Target, an insect mitochondrial thioredoxin (Pterygota): MAALSYLAKRALGVGRRHLWRCHQERQKSFNISDNTEFVQKVINSRVPVIVNFHADWCDPCHILTPKLRAITDASEDIHLAIIDVEANPELVHTFEVKAVPAVLAIRNGLVVDKFIGLVDADMIDGMVGRLKGEAPKDTTIPI

Starting design, a 64-residue minibinder: NEEIRQKIKIYAKLFKSQMKEIIKKMKKMAAHGHHHHDEEEIEKDIIVLIELFLKIIKLIAELQ

Predicted starting complex, target first:
Amino acid sequence: MAALSYLAKRALGVGRRHLWRCHQERQKSFNISDNTEFVQKVINSRVPVIVNFHADWCDPCHILTPKLRAITDASEDIHLAIIDVEANPELVHTFEVKAVPAVLAIRNGLVVDKFIGLVDADMIDGMVGRLKGEAPKDTTIPI
Amino acid sequence: NEEIRQKIKIYAKLFKSQMKEIIKKMKKMAAHGHHHHDEEEIEKDIIVLIELFLKIIKLIAELQ
């Protein structure tokens, strides 16, 4: 009685947890705390990742980051990585982020779009549209 | 081949950045004494460093 129910729950539970993490995970947006996490969640990502560099003292960032969350939540196969520039100076240097807010689109380990400074919703919608609707690029977009 | 070269450039920058973070953590541990938790964090960081190196080597081989 209990043994049969237990076996069924173990099989379904294990597979169900992994499937939900891949398909329906609310962690489509996440904060990056160091380079290790950046490699694991952005470089190694199987889907495109929008990377948002921001800071607490950056007033426009407080409007942009929630809009990025809303857009990525509406997009099935795009993740959002949020990087605090005060906590991640090496990533700021690596990607030459000279001002905040900044938004990068990373696909297959390549920076395919980069917006630095004043970034509005139309620019972000364009970036997302290119990530979703564009054919695989033969060359990287110069930025 | 241009896409491969761009990946190599990005991964090399990340490799250098990862080395700097590992060195910084090792210096911090030497100054304050080491704890088991600090060693586990550095070990994870080294695994990623090795991963980056292997990605670079694979990409260099693909240029042929």

The target site combined a hydrophobic patch (F38, V39, I43, F95, L110) with a polar border that included D34, N35, T36, Q40, N44 and E90. The binder laid two helices across it. All structures and binding outcomes described here came from computation, and none was measured. Each round altered the best design so far, called the reference.

## Round 1: Q18→L, K44→R, E51→R

Relative to the starting design, Q18→L, K44→R and E51→R together gave a much poorer predicted binder. On helix 1, L18 traded a hydrogen bond to target T36 for packing against N35 and T36. On helix 2, R44 gained a salt bridge to target D34, while R51 left target N44 for A11, outside the original site. The lost hydrogen bonds may have outweighed the gains, but no single swap could be blamed.

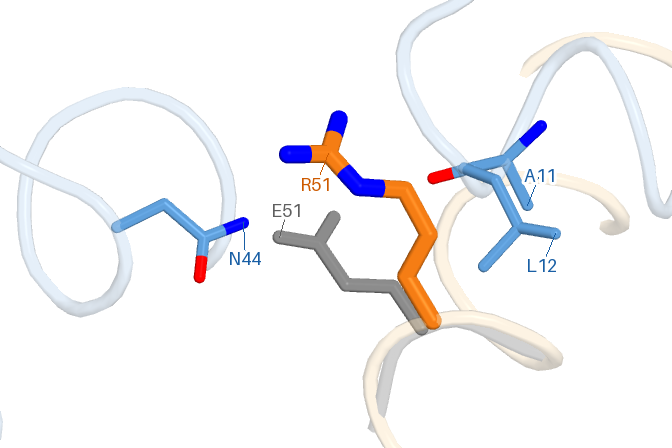
E51→R near target A11, L12 and N44, with the old binder overlaid on the new pose (old side chain gray, new orange, target residues blue). Here and below, any dashes link polar atoms that lie close in one sampled model; the text follows the consensus of the predictions, so the two can differ.

## Round 2: K55→Q

Predicted affinity with K55→Q was essentially unaltered, so the reference stood. The lysine on helix 2 had hydrogen-bonded to target N44, whereas glutamine found no lasting partner. Binder E51 also lost its bond to N44. Either those bonds mattered little, or a new salt bridge from binder K25 to target D34 compensated.

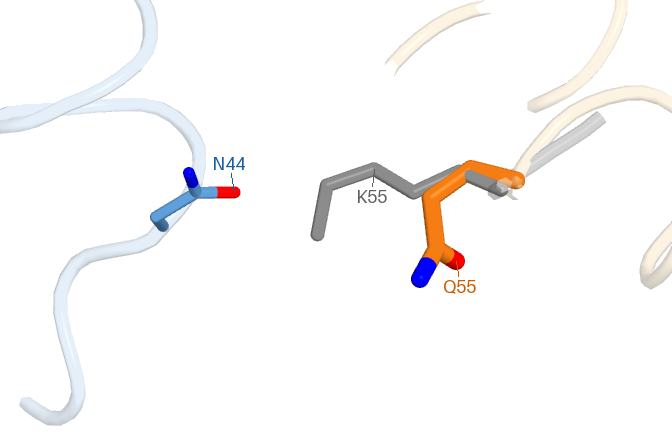
K55→Q beside target N44.

## Round 3: K7→R

With K7→R, binding was expected to stay level with the reference. Both long, positive side chains reached from helix 1 to hydrogen-bond with the backbone of target N108 and rest against L110. Arginine apparently added nothing, and K7 stayed.

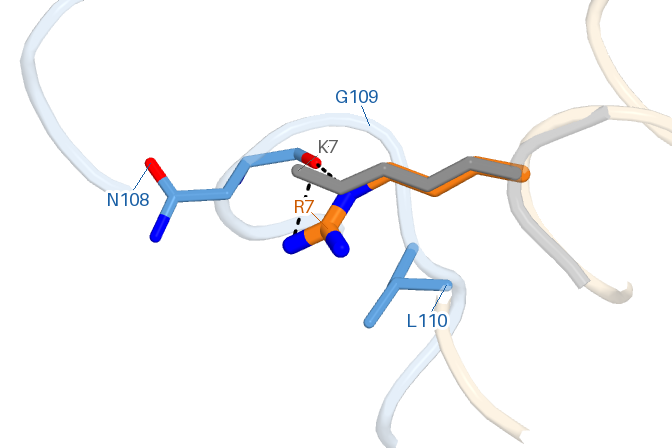
K7→R beside target N108, G109 and L110.

## Round 4: S17→I

Relative to the reference, S17→I made a better predicted binder, and it was carried forward. Serine on helix 1 had hydrogen-bonded to target N35; isoleucine packed against both N35 and E90. Target N35 now bonded to binder Q18 and the L14 backbone, and binder K20 gained a salt bridge to target E90.

The larger nonpolar side chain probably covered more surface while its neighbors satisfied N35. The gain came despite the loss of binder K13's salt bridge to target E96 and binder L14's contact with target T94.

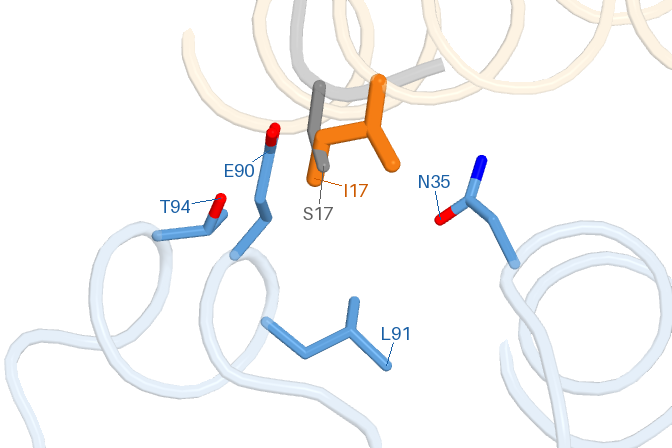
S17→I among target N35, E90, L91 and T94.

## Round 5: L14→F

Predicted affinity with L14→F was severely compromised. Leucine on helix 1 had nestled against target F38 and I43, and the variant could not be placed reliably on the target. A rigid aromatic ring was probably too bulky for that space, so hydrophobicity alone did not appear sufficient.

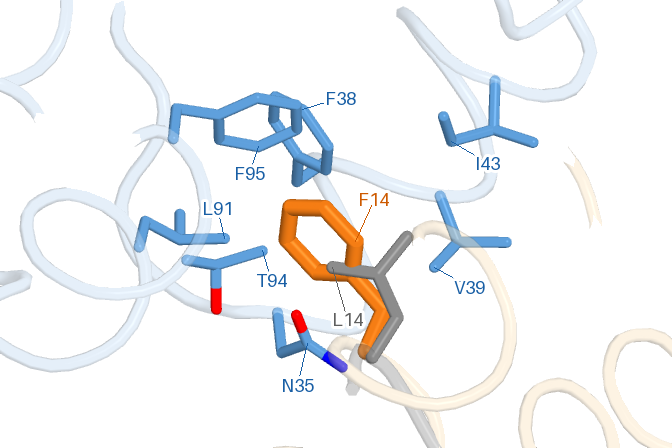
L14→F overlaid on the earlier pose, near target F38, V39, I43 and F95.

## Round 6: I10→Q

With I10→Q, binding was expected to fall far below the reference. Glutamine on helix 1 kept isoleucine's contact with target F95 and added a hydrogen bond to the G109 backbone. Stripping water from an amide beside a hydrophobic patch likely cost more than that bond returned.

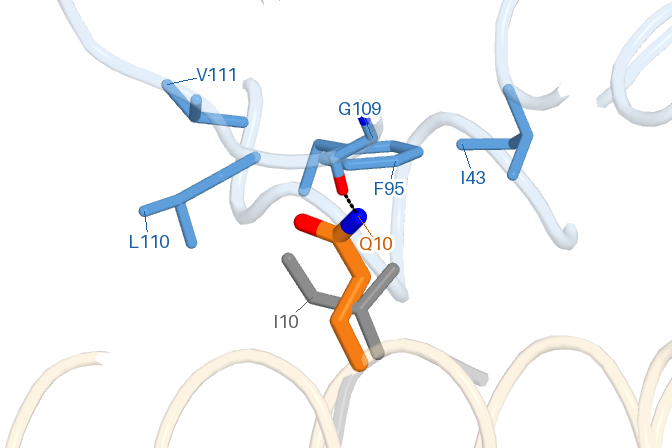
I10→Q near target I43, F95, G109 and L110.

## Round 7: I17→K, Q18→L, L52→Y

Against the reference, I17→K, Q18→L and L52→Y made a far poorer predicted binder, with no dependable binding orientation. The swaps put a charge where I17 had packed against target N35 and E90, removed the amide that bonded to target N35 and T36, and enlarged the helix 2 residue facing target V39. Any of these could have contributed.

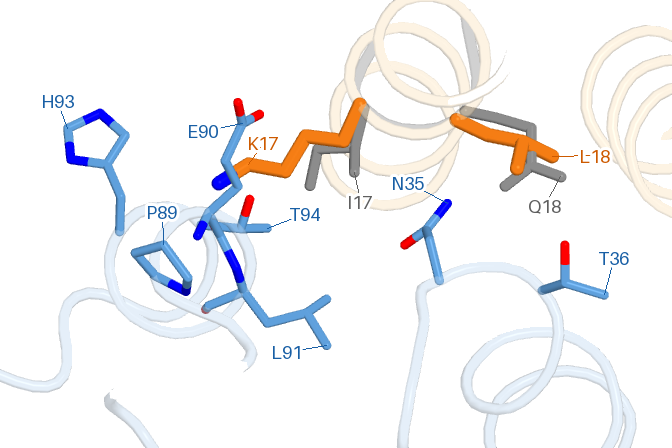
I17→K and Q18→L overlaid on the earlier pose, near target N35, T36 and E90.

## Round 8: L52→F

Modelled affinity with L52→F alone was badly compromised. Leucine had sat against target V39, but phenylalanine met I43, G109 and L110, with the binder in a different pose. The ring may not have fitted the original arrangement of the helices on the target.

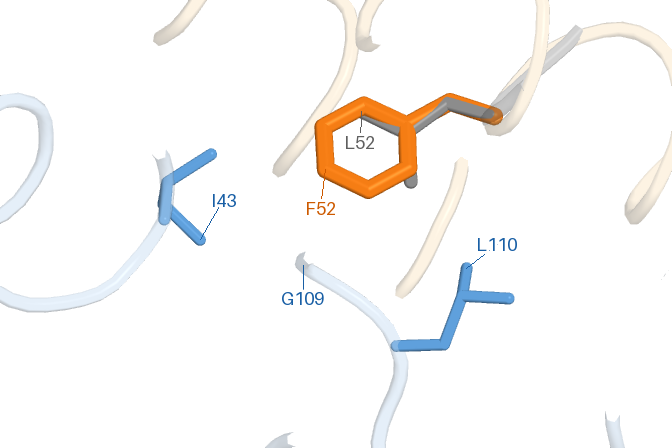
L52→F near target I43, G109 and L110, with the old binder overlaid on the new pose.

## Round 9: L14→F, E21→A, L52→F

With L14→F, E21→A and L52→F combined, binding was expected to decrease sharply. No trustworthy complex emerged. Binder E21 had only grazed target D34 and N35, whereas the leucines had covered F38, V39 and I43. Each phenylalanine had been damaging alone, so the result implied little about alanine.

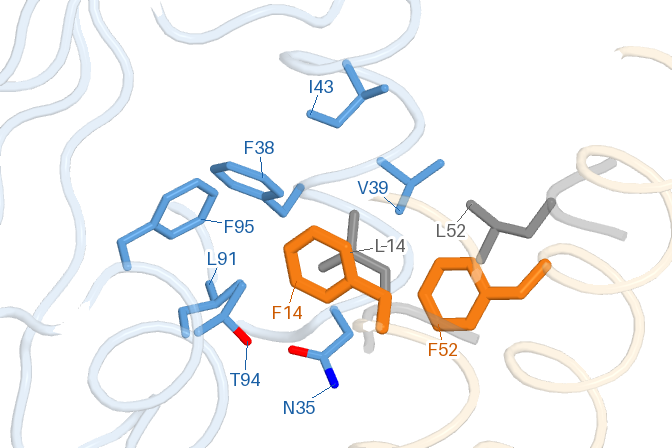
L14→F and L52→F near target F38, V39, I43 and F95.

## Round 10: E3→W, Q6→V, I10→M

Relative to the reference, E3→W, Q6→V and I10→M gave a much weaker predicted binder. Early in helix 1, E3 and Q6 had leaned on target L110, and I10 on F95. The variant's placement was uncertain, leaving no new contacts to explain the loss or separate the swaps.

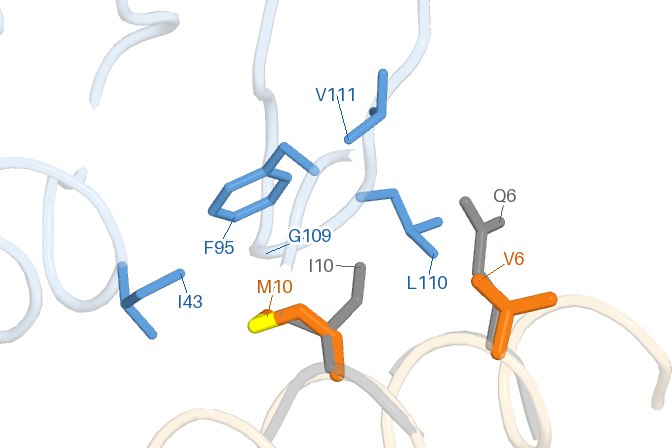
I10→M and Q6→V overlaid on the earlier pose, near target F95, G109 and L110.

## Round 11: E3→Q

Computed affinity with E3→Q was about the same, and E3 remained. Glutamate and its neutral, similarly shaped replacement both lay against target L110, suggesting that this contact did not depend on charge.

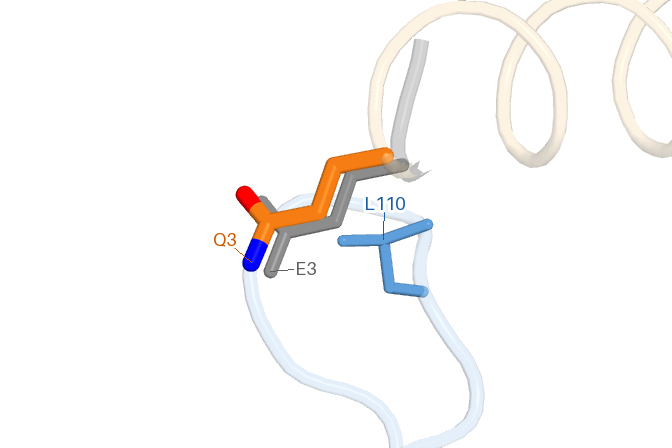
E3→Q beside target L110.

## Round 12: E51→F

With E51→F, binding was expected to hold level, and the reference was retained. Glutamate's hydrogen bond to target N44 gave way to ring packing against V39 and N44, and binder K55 lost its own bond to N44. Added nonpolar contact may have roughly balanced the lost polar ones.

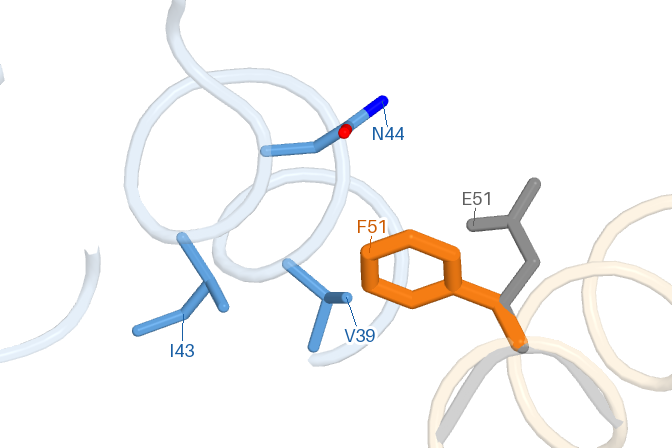
E51→F near target V39, I43 and N44, with the old binder overlaid on the new pose.

## Round 13: K20→R

Compared with the reference, K20→R made an equivalent predicted binder and was not adopted. Either residue formed a salt bridge from helix 1 to target E90, so the shape of the positive group seemed unimportant.

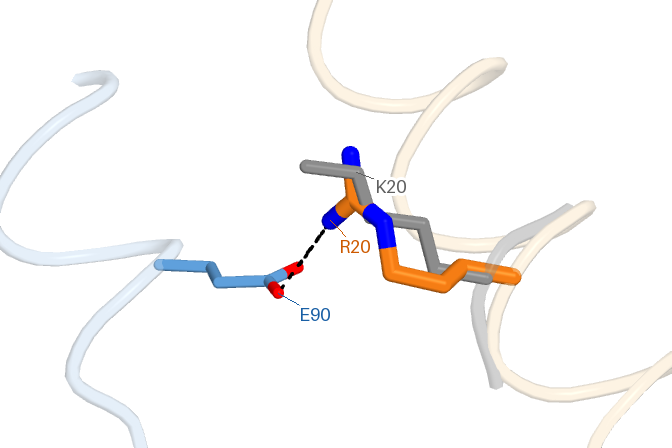
K20→R beside target E90.

## Round 14: Y11→F, E21→L, D45→M

Predicted affinity with Y11→F, E21→L and D45→M was improved, and this variant became the reference. On helix 1, F11 kept tyrosine's packing against target I43 and G109 without the hydroxyl, and L21 settled against target D34, which glutamate had only brushed. On helix 2, M45 gave up a hydrogen bond to target T36 and scarcely reached it, but removed a negative charge close to D34.

Taking two acids away from a target aspartate plausibly eased repulsion, although none of the swaps was tested alone.

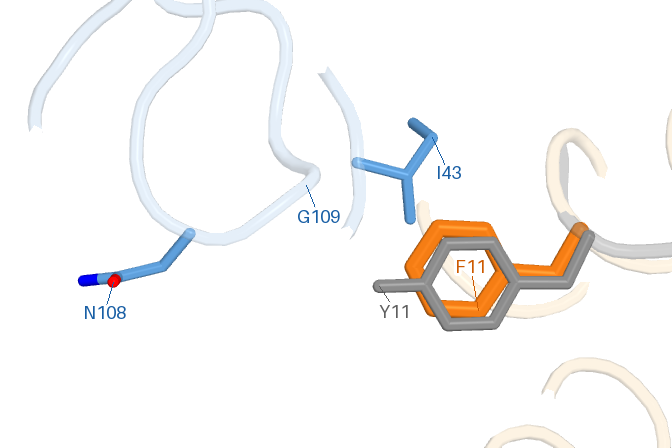
Y11→F beside target I43, N108 and G109.

## Round 15: E3→M, Q18→V, K55→I

With E3→M, Q18→V and K55→I, binding was expected to drop steeply, and no clear docking arrangement was found. E3 had touched target L110, Q18 had hydrogen-bonded to target N35 and T36, and K55 to target N44. The nonpolar replacements could not supply those bonds. Positions 3 and 55 had each tolerated glutamine, which made the loss of Q18 a suspect, though an unproven one.

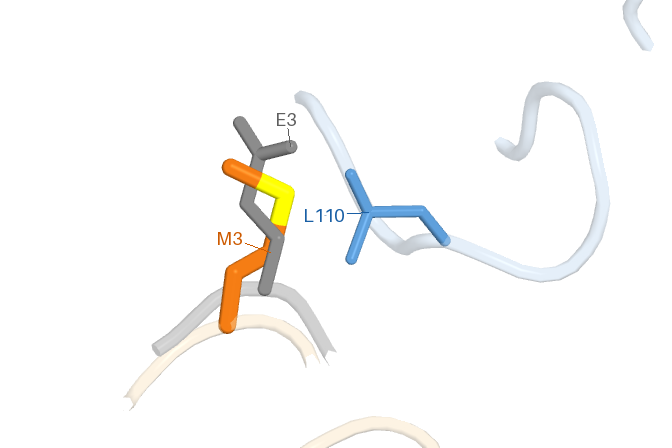
E3→M overlaid on the earlier pose, beside target L110.

## Round 16: K44→Q

Relative to the reference, K44→Q gave a comparable predicted binder, so K44 stayed. Lysine on helix 2 had skimmed target T36 and Q40, while glutamine hydrogen-bonded to Q40. Such a bond may have gained little over bonding to water.

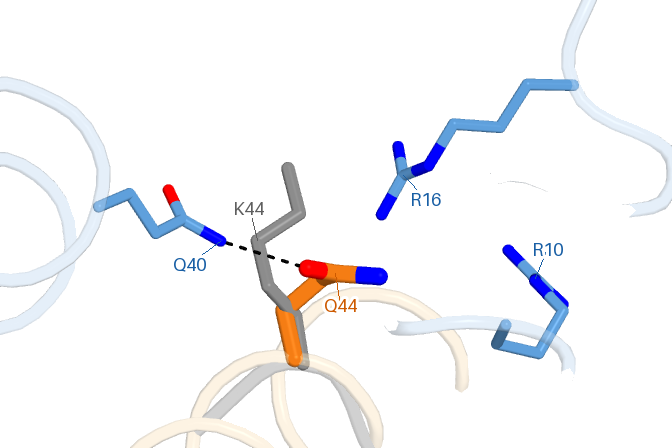
K44→Q near target R10, R16 and Q40, with the old binder overlaid on the new pose.

## Round 17: K7→N, L14→T, V48→F

Predicted affinity with K7→N, L14→T and V48→F was heavily compromised, and the binder's position was unresolved. Asparagine may have been too short to reach the target N108 backbone, threonine too small and polar for target F38 and I43, or phenylalanine too large where V48 on helix 2 had met target V39 and Q40. These possibilities could not be separated.

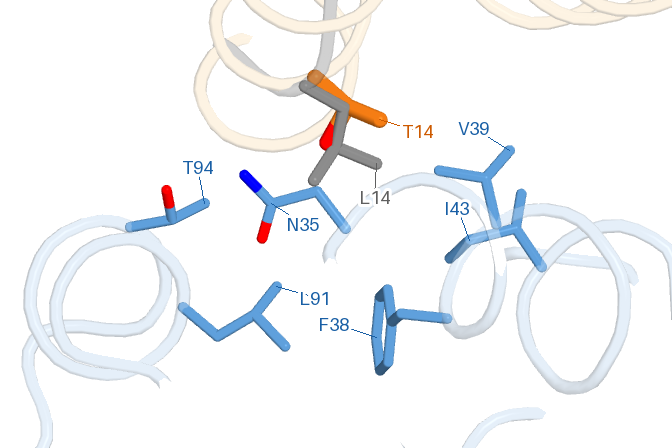
L14→T among target N35, F38, V39 and I43.

## The resulting design

The best design came from round 14 and carried Y11→F, S17→I, E21→L and D45→M. It was predicted to bind better than the start, with a confidently modelled interface.

Final sequence: NEEIRQKIKIFAKLFKIQMKLIIKKMKKMAAHGHHHHDEEEIEKMIIVLIELFLKIIKLIAELQ

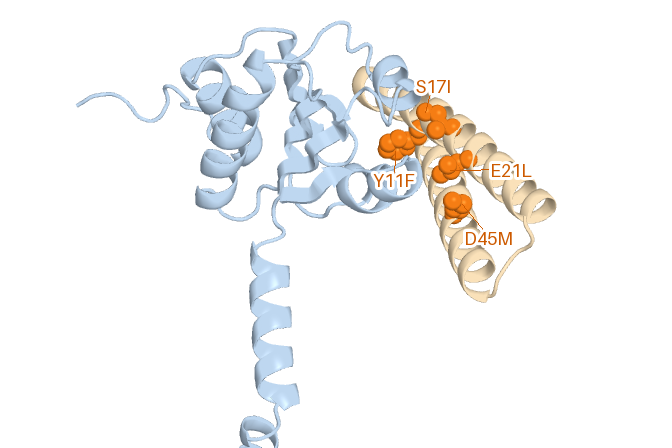
The final complex, with the target pale blue, the binder pale orange and side chains changed from the start as orange spheres.

## What the predictions favored

The predictions favored an aliphatic center, with binder I10 against target F95, L14 against F38 and I43, and V48 and L52 against V39. An aromatic ring at binder position 11 covered target I43 and G109. Along the border, the preferred design had nonpolar I17 against target N35 and E90, the Q18 amide bonded to N35 and T36, and a positive residue at position 20 facing E90. Uncharged residues at binder positions 21 and 45, near target D34, were favored as a set with F11. Positions 3, 7, 44, 51 and 55 accepted the single swaps tried, without benefit.

The predictions disfavored phenylalanine at binder position 14 or 52, polar glutamine at 10, and every combination that replaced Q18. An extra hydrogen bond did not by itself raise predicted affinity; the gains came from adjusting the border while the aliphatic center stayed intact.